# An antibody Fv against a transporter-associated domain

The starting design is an antibody Fv that sits across the strands of a transporter-associated domain-containing protein from Verrucomicrobiota. All structures and outcomes here are computed predictions, not measurements.

Target: MDNIMAELVGDIHDEFDEEEETDFLRINQEEFVVEGGLSLNELSDHEPAIDLESGEVSTIGGYIVQQLGHLPDPGEKIEVEGFEAIVTSTDGRRIEQLRFVKLPEEVQEDHEVEAS

Starting design: VH: EVQLQQSGPELVQPGASVKISCKTSGYDAEVHDKHWVKQSHGKSLEWIGGIKDKEGEASYKQSFKDKATLTVDKSSSTAYMELNSLTSEDSAVYYCATLFFGYWGQGTLVTVSA VL: DILLTQSPAILSVSPGERVSFSCRASQSIKNDIHWFQQRINGSPRLLIEYRTHIASGIPSRFSGSGSGTDFTLTINSVESEDIADYYCQQLSPGLVTFGSGTKLEIK

In silico complex, binder last:
């Protein structure tokens, strides 16, 4: 069990926590960028197709490290609930930023097709 | 769907300054970092600097630190680059880009006479 | 600063051929190599990011490979719309570097 996740403080609250500086940035219907410190609950609020739980981690960055088993380099990727999560930035101790890209759906497999 | 629209071409005198705009639209791309790139005619692409829309903090390639000033206006989703003390070597097309260079503006031609 | 050197400066091929573009870095790089296409009078277009990941909307005939200091962009079967200049890029915090470029011509 790697304890990097325990050292990643999931939530940073500052006195400037306004809605304008979000840890979730939607690029288009299929892509979005998240800060590694975004909580799993906040991620599911923004993208309901992703509903992740972990007893040991509270952030998406921590979750990805847990799934990979190591701190990734930028460019490493993993499939998460129908998305490809791509690590775009780290600070040498934690994932700073990820990009999620919706994977192509199987024909009629489920109705999560981005007919938005 | 994400789009970056740059201001039009500029014809300027040596020694003058020019300010190029880059307006972003489409989802949350408006608040992502913006980068600026120079391309002289027939030459490679050259990174000038980048600016974080949220914090307004800019970083520059060393050779452009005294040439370019990057700013953002969050209320209009517009990034700006000002080039000062223009010479003929500053004649180029200037691009803005965002989202890890995944989206680019159409380019702004700057021509410095003489 | 990291220098990216692309060779050759010009590639001339026939439609349907496989072509490879070379990018050599002055220092060893892991995944922070990216590739762009620029058609005449157009803006650069991201093709490959992080060495091997094909960007959204890019045809599967494009691929990236390489390691260390030597990186390659490959077009498996060249089409006429691939006439363009191709650039590699190194992207690191606070420093972005583009390669010298390779022009692709179709006979």
């Amino acid at each position: 069990m790697d304890n990097i996740m325990a050292e990643l403080v999931g939530d940073i609250h500052d006195e400037f926590d306004e809605e304008e500086e979000t840890d979730f940035l939607r690029i288009n219907q299929e892509e979005f960028v998240v800060e590694g410190g975004l909580s799993l609950n906040e991620l599911s609020d923004h993208e309901p197709a992703i509903d992740l739980e972990s007893g040991e981690v509270s952030t998406i960055g921590g979750y990805i490290v847990q799934q990979l088993g190591h701190l990734p380099d930028p460019g490493e990727k993993i499939e998460v609930e129908g998305f490809e999560a791509i690590v775009t930035s780290t600070d040498g101790r934690r994932i700073e930023q990820l990009r999620f890209v919706k994977l192509p759906e199987e024909v009629q497999e489920d109705h999560e097709v981005e007919a938005s | 769907e994400v789009q970056l629209q740059q201001s039009g071409p500029e014809l300027v005198q040596p020694g003058a300054s020019v300010k190029i705009s880059c307006k972003t639209s489409g989802y949350d791309a408006e608040v992502h970092d913006k980068h600026w790139v120079k391309q002289s005619h027939g030459k490679s692409l050259e990174w000038i600097g980048g600016i974080k829309d949220k914090e307004g903090e800019a970083s520059y390639k060393q050779s452009f630190k005294d040439k370019a000033t990057l700013t953002v206006d969050k209320s209009s989703s517009t990034a700006y680059m000002e080039l000062n003390s223009l010479t003929s070597e500053d004649s180029a097309v200037y691009y803005c880009a965002t989202l890890f260079f995944g989206y680019w503006g159409q380019g702004t031609l700057v021509t410095v006479s003489a | 600063d990291i220098l990216l050197t692309q060779s050759p400066a010009i590639l001339s091929v026939s439609p349907g051929e496989r072509v490879s573009f070379s990018c050599r870095a002055s220092q060893s790089i892991k995944n922070d190599i990216h590739w762009f296409q620029q058609r005449i009078n157009g803006s650069p277009r991201l093709l490959i990011e992080y060495r091997t990941h094909i960007a959204s909307g890019i045809p599967s005939r494009f691929s990236g490979s390489g390691s260390g200091t030597d990186f390659t962009l490959t077009i498996n079967s060249v089409e006429s719309e691939d006439i363009a200049d191709y650039y590699c890029q190194q992207l690191s915090p606070g420093l972005v570097t583009f390669g010298s470029g390779t022009k692709l011509e179709i006979k």

Numbering runs sequentially along each chain. Heavy CDR-H1 lies along target L25 to N28, while CDR-H3 reaches target I27, V33, T88 and Q97. The light chain meets the loop at target D73 and P74 and the neighboring strands. Each design adds mutations to the template, the best design so far.

## The heavy loops and their light-chain neighbors

Heavy A29 grazes target R26, while light Y50 rests on target P74, G75, I86 and T88 and hydrogen-bonds to the T88 backbone. Would heavy A29Y with light Y50R make predicted binding worse or better?

Far worse. No reliable pose emerges. Crowding from the new tyrosine or loss of the old ring could be responsible, but the pair cannot be separated.

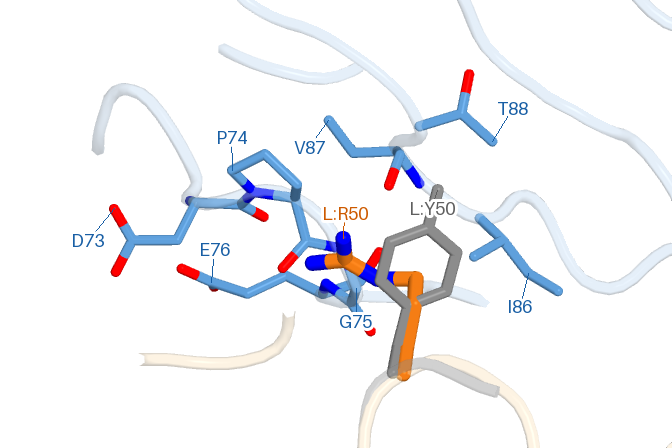
Light Y50R overlaid on the template's pose near target P74, I86 and T88, with the old side chain gray, the new orange and target residues blue. Each close-up shows one of several predicted models, with close polar atoms joined by dashes; the text goes by what most predictions agree on, which may be fewer bonds.

Heavy Y27 lies against target R26, I27 and N28. What is the predicted verdict on heavy Y27D?

Strongly detrimental. The model cannot place the binder with confidence. A short, charged aspartate probably cannot replace the ring's broad contact with this strand.

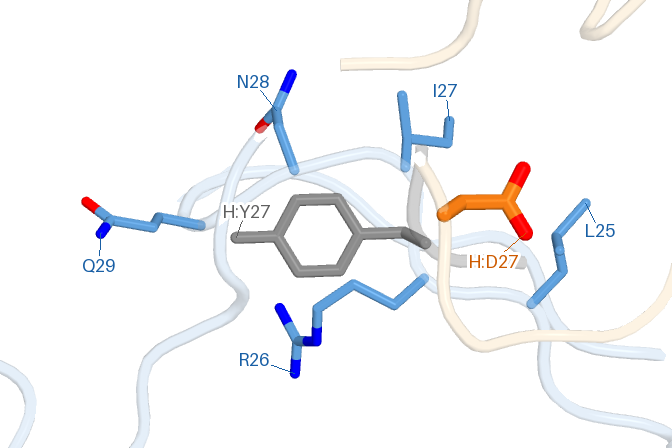
Heavy Y27D beside target R26, I27 and N28.

Heavy K54 only brushes target E21 and T22. Is a gain, a loss or no change predicted from heavy K54L?

A large loss, with the pose left uncertain. Such faint contacts hardly explain it, though a positive charge may suit this acidic loop.

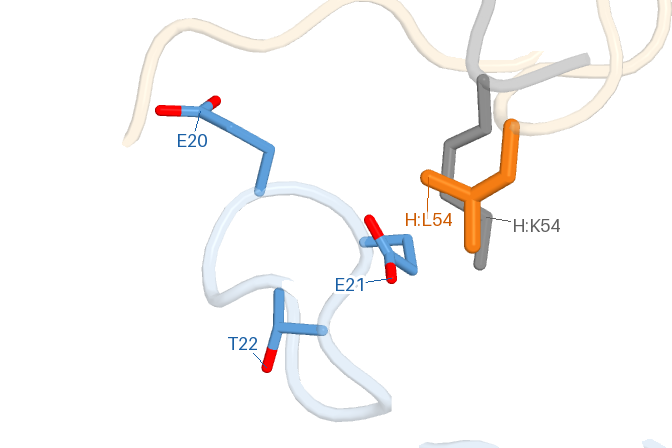
Heavy K54L overlaid on the template's pose near target E20, E21 and T22.

Next to heavy Y27, which covers target R26 to N28, heavy D28 touches target L25 and R26 and hydrogen-bonds to the R26 backbone. Would you expect heavy Y27Q with heavy D28Q to loosen the hold?

Yes, the modelled hold loosens greatly, and no dependable pose remains. Flexible glutamines may reproduce neither the ring's surface nor the aspartate's geometry, though their separate effects are unknown.

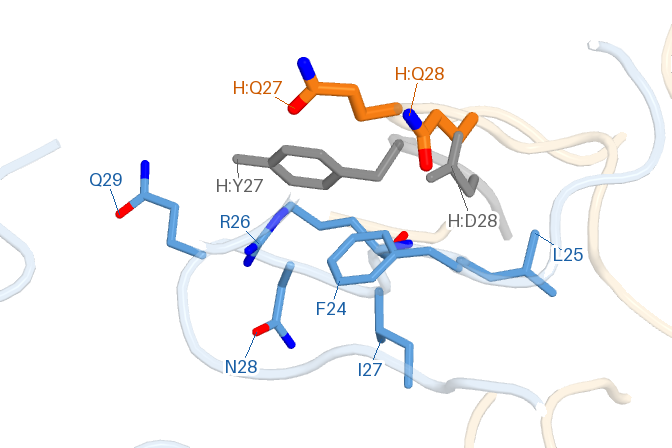
Heavy Y27Q and D28Q overlaid on the template's pose along target L25 to N28.

Heavy F100 contacts target V33, T88 and Q97, and light E49 forms a salt bridge with target R99. Where does heavy F100H with light E49Q stand against the template in predicted binding?

Far behind, without a trustworthy pose. Glutamine cannot keep the salt bridge, but this design alone cannot assign the blame.

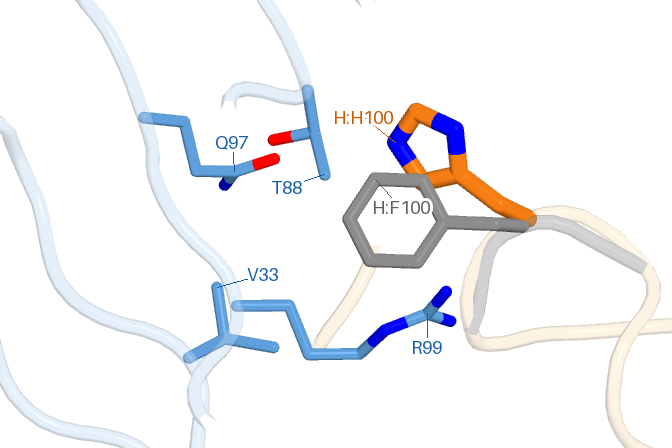
Heavy F100H overlaid on the template's pose near target V33, T88 and Q97.

With light E49 intact, is heavy F100M, replacing that ring against target V33, T88 and Q97, likely to improve, impair or maintain binding?

It likely maintains it, and the template stays. Methionine keeps only the contact with target T88, suggesting that the ring is dispensable.

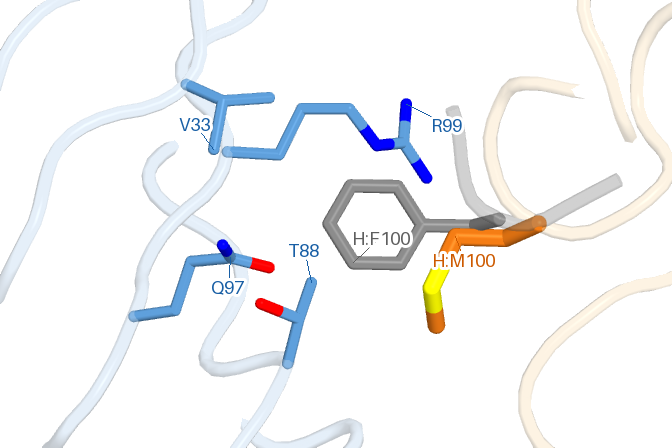
Heavy F100M among target V33, T88, Q97 and R99.

Would heavy F100L, in the same spot by target V33, T88 and Q97, make predicted binding worse or better?

Worse. Leucine also keeps only target T88, but heavy D28 loses its backbone-to-backbone bond with target R26, and heavy V31 leaves target L25. The branched side chain may shift how the binder sits.

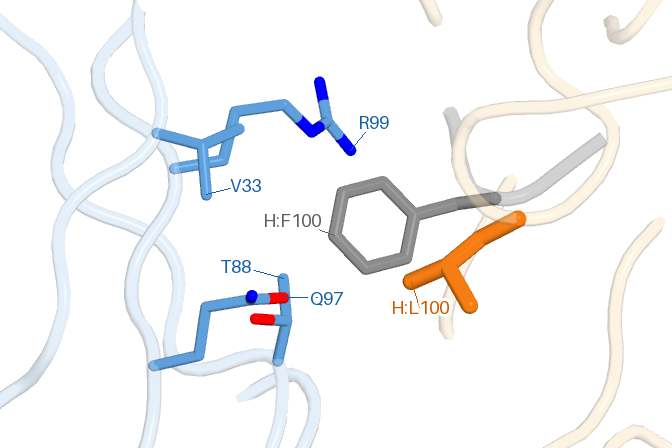
Heavy F100L among target V33, T88, Q97 and R99.

## CDR-H1 and the strand at target L25

Heavy D28 touches target L25 and R26, bonding to the R26 backbone. What is the computed verdict on heavy D28L alone?

Detrimental, and the pose becomes doubtful. Leucine's side chain cannot hydrogen-bond, which may unsettle the pairing with this strand.

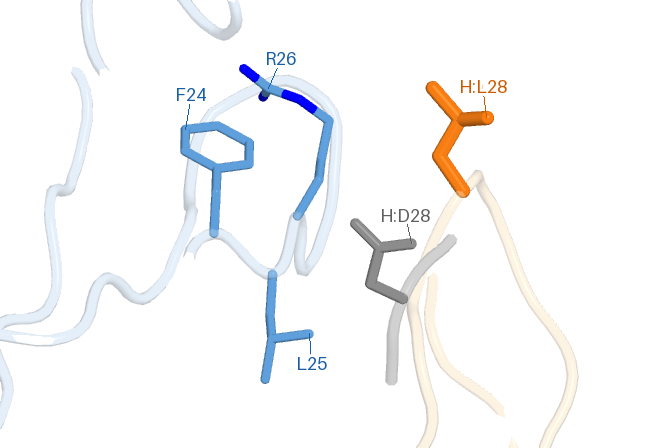
Heavy D28L overlaid on the template's pose by target F24, L25 and R26.

Heavy V31 rests against target L25. Does the model predict a gain, a loss or no change from heavy V31F?

A gain, so this design becomes the template. Phenylalanine meets the same leucine, probably burying more of its nonpolar surface.

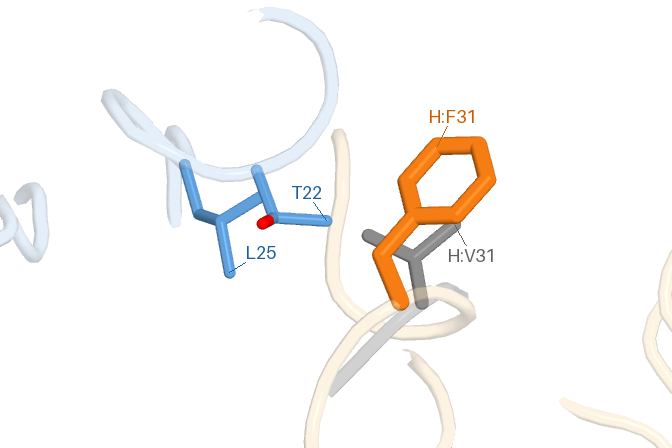
Heavy V31F near target T22 and L25.

With heavy F31 in place, heavy D28 still touches target L25 and bonds to target R26. Would you expect heavy D28L to loosen the hold here?

Yes, the predicted hold loosens sharply, with no convincing pose. The nearby ring apparently cannot compensate for the aspartate.

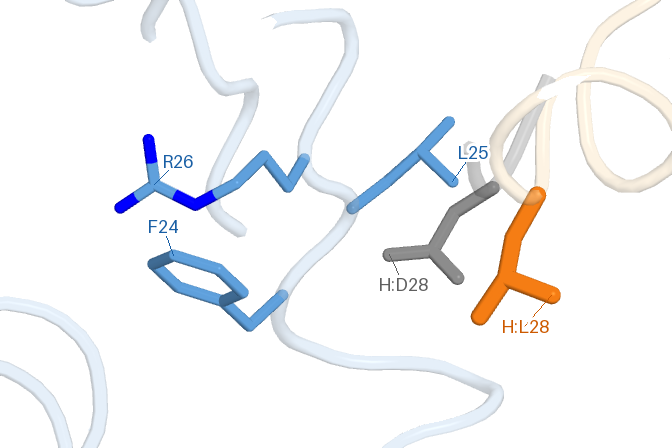
Heavy D28L beside target F24, L25 and R26.

## Charged positions on both chains

Light D32 skims target P74, and heavy D28 bonds to target R26. Where does heavy D28L with light D32R stand in predicted binding?

Far behind the template, with no secure placement. Heavy D28L does this much alone, so little can be learned about the arginine.

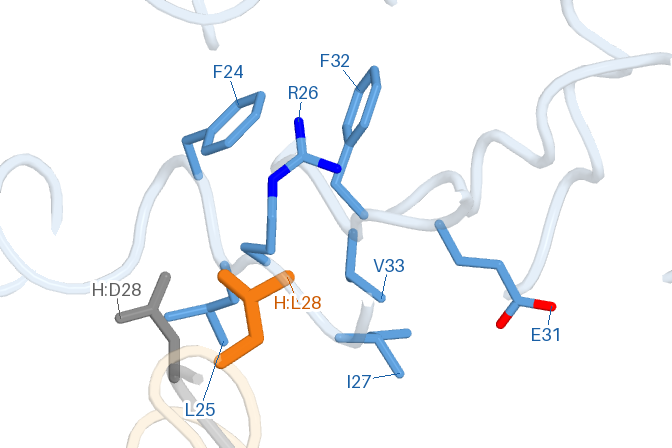
Heavy D28L overlaid on the template's pose near target F24 to I27.

Light K30 lies against target D73 and forms a salt bridge with it. Is light K30M likely to improve, impair or maintain binding?

It likely impairs it severely. Methionine still touches target D73, but the salt bridge is gone, suggesting that charge matters more here than contact alone.

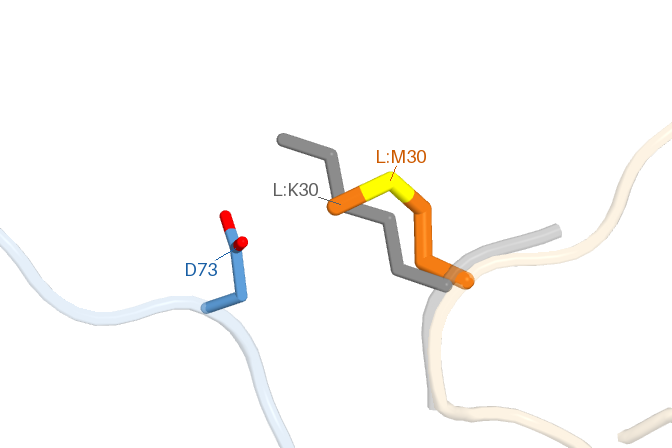
Light K30M beside target D73.

In the current template, heavy F100 touches target V33, T88, Q97 and R99. Would heavy F100E make predicted binding worse or better?

Better, and this becomes the template. Glutamate merely grazes target Q97, while heavy H32 gains contact with target V33. Nearby target R99 might favor an acid, but no salt bridge appears, so the contacts leave the gain largely unexplained.

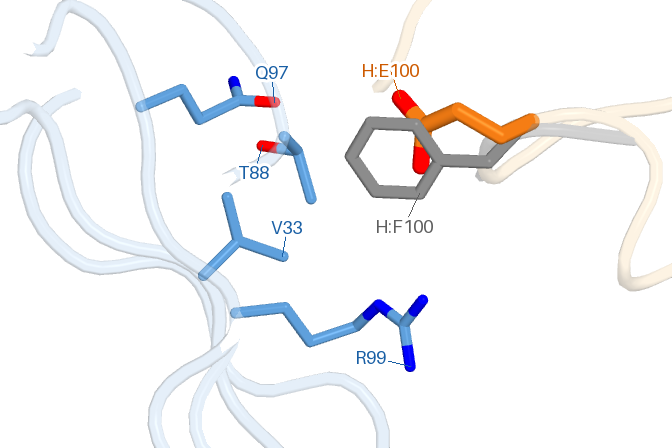
Heavy F100E among target V33, T88, Q97 and R99.

Light E49 pairs its charge with target R99. What is the predicted verdict on light E49Q by itself?

Strongly detrimental, leaving no reliable pose. The amide has nearly the acid's shape, so the missing charge is the likely cause. This mutation may also account for the earlier loss alongside heavy F100H.

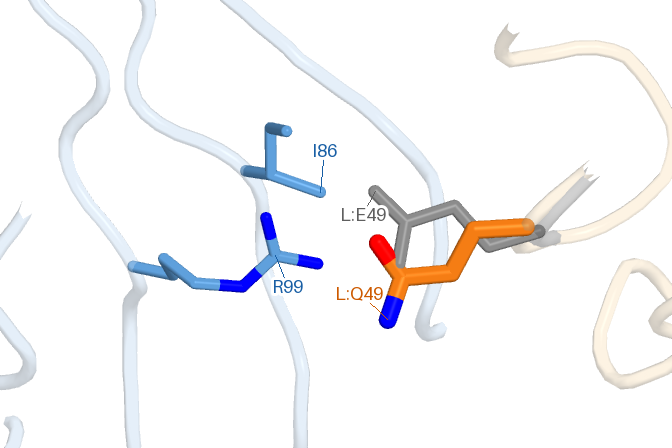
Light E49Q overlaid on the template's pose near target I86 and R99.

## CDR-H1 together with the light loops

Heavy D28 lies along target L25 and R26, while light I33 has no lasting contact with the target. Is a gain, a loss or no change predicted from heavy D28L with light I33F?

A loss. The leucine only brushes target L25, the bonds to target R26 vanish, and light F33 makes no consistent contact. Heavy F31 and K54 also lose touch with target L25 and T22 respectively, suggesting that the disturbance spreads.

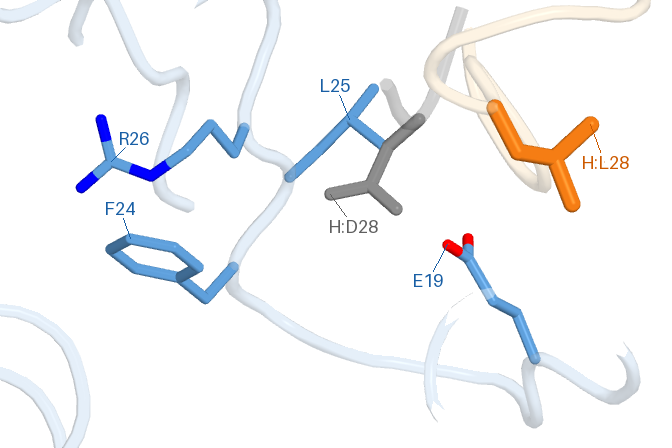
Heavy D28L near target E19, F24, L25 and R26.

Heavy H32 contacts target L25 and V33, and light H53 now just skims target K77. Would you expect heavy H32F with light H53R to loosen the hold?

No, the modelled hold tightens, and both mutations enter the template. Heavy F32 adds target I27 to its contacts, plausibly suiting this nonpolar patch. Light R53 lies on target I86 and forms a salt bridge with target E84, despite the like charges of target K77 and R99 nearby. Heavy E100 also gains contact with target T88. Neither mutation can be credited alone.

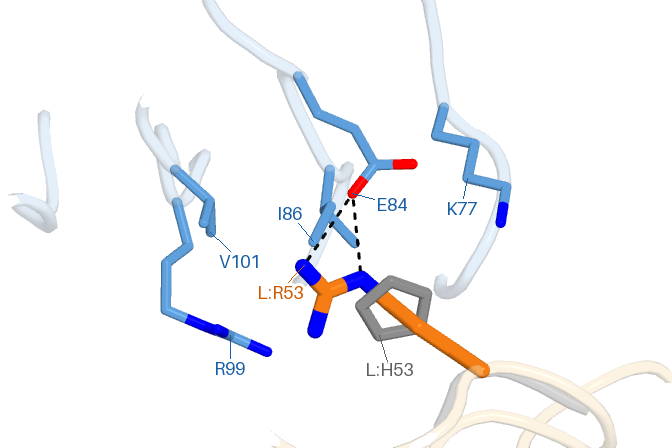
Light H53R among target K77, E84, I86 and R99.

Heavy D28 still touches target L25 and bonds to target R26, whereas light V96 makes no regular contact. Where does heavy D28L with light V96L stand in predicted binding?

Far behind the template. Heavy L28 merely grazes target I27, and light L96 gains no stable contact. Heavy Y27 loses target R26, and heavy F32 loses target L25, again suggesting that the aspartate keeps CDR-H1 aligned.

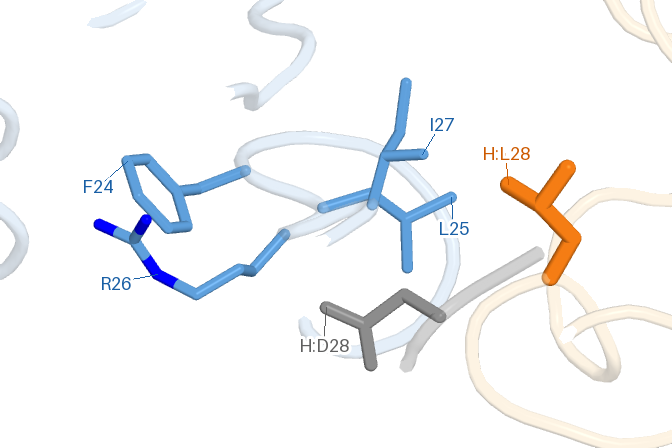
Heavy D28L along target F24 to I27.

## The whole interface

The best design carries heavy V31F, H32F and F100E with light H53R. Its predicted binding is far better than the starting design's, and its interface is modelled with confidence.

Final design: VH: EVQLQQSGPELVQPGASVKISCKTSGYDAEFFDKHWVKQSHGKSLEWIGGIKDKEGEASYKQSFKDKATLTVDKSSSTAYMELNSLTSEDSAVYYCATLEFGYWGQGTLVTVSA VL: DILLTQSPAILSVSPGERVSFSCRASQSIKNDIHWFQQRINGSPRLLIEYRTRIASGIPSRFSGSGSGTDFTLTINSVESEDIADYYCQQLSPGLVTFGSGTKLEIK

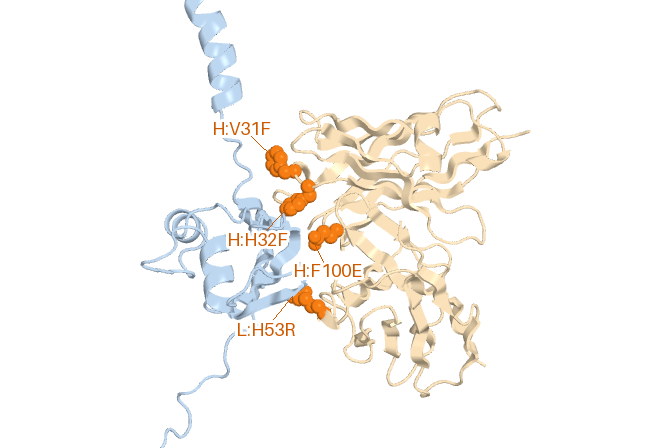
The final complex, with the target pale blue, the binder pale orange and the changed side chains as orange spheres.

Along target L25 to N28, the predictions favor tyrosine at heavy 27 and a hydrogen-bonding aspartate at heavy 28. They also favor nonpolar rings over target L25, I27 and V33: phenylalanine at heavy 31 and, on evidence from a paired mutation, at heavy 32. Heavy 100 does well with glutamate and needs no ring.

Around that patch, they favor complementary charges: light K30 for target D73, light E49 for target R99, and heavy K54, which bridges to target E35 in the final design. Light R53 facing target E84 and light Y50 over target P74 and I86 look suitable, though neither is tested alone. The predictions argue against neutralizing light K30, light E49 or heavy K54, removing the heavy Y27 ring, or putting leucine at heavy 28 or 100.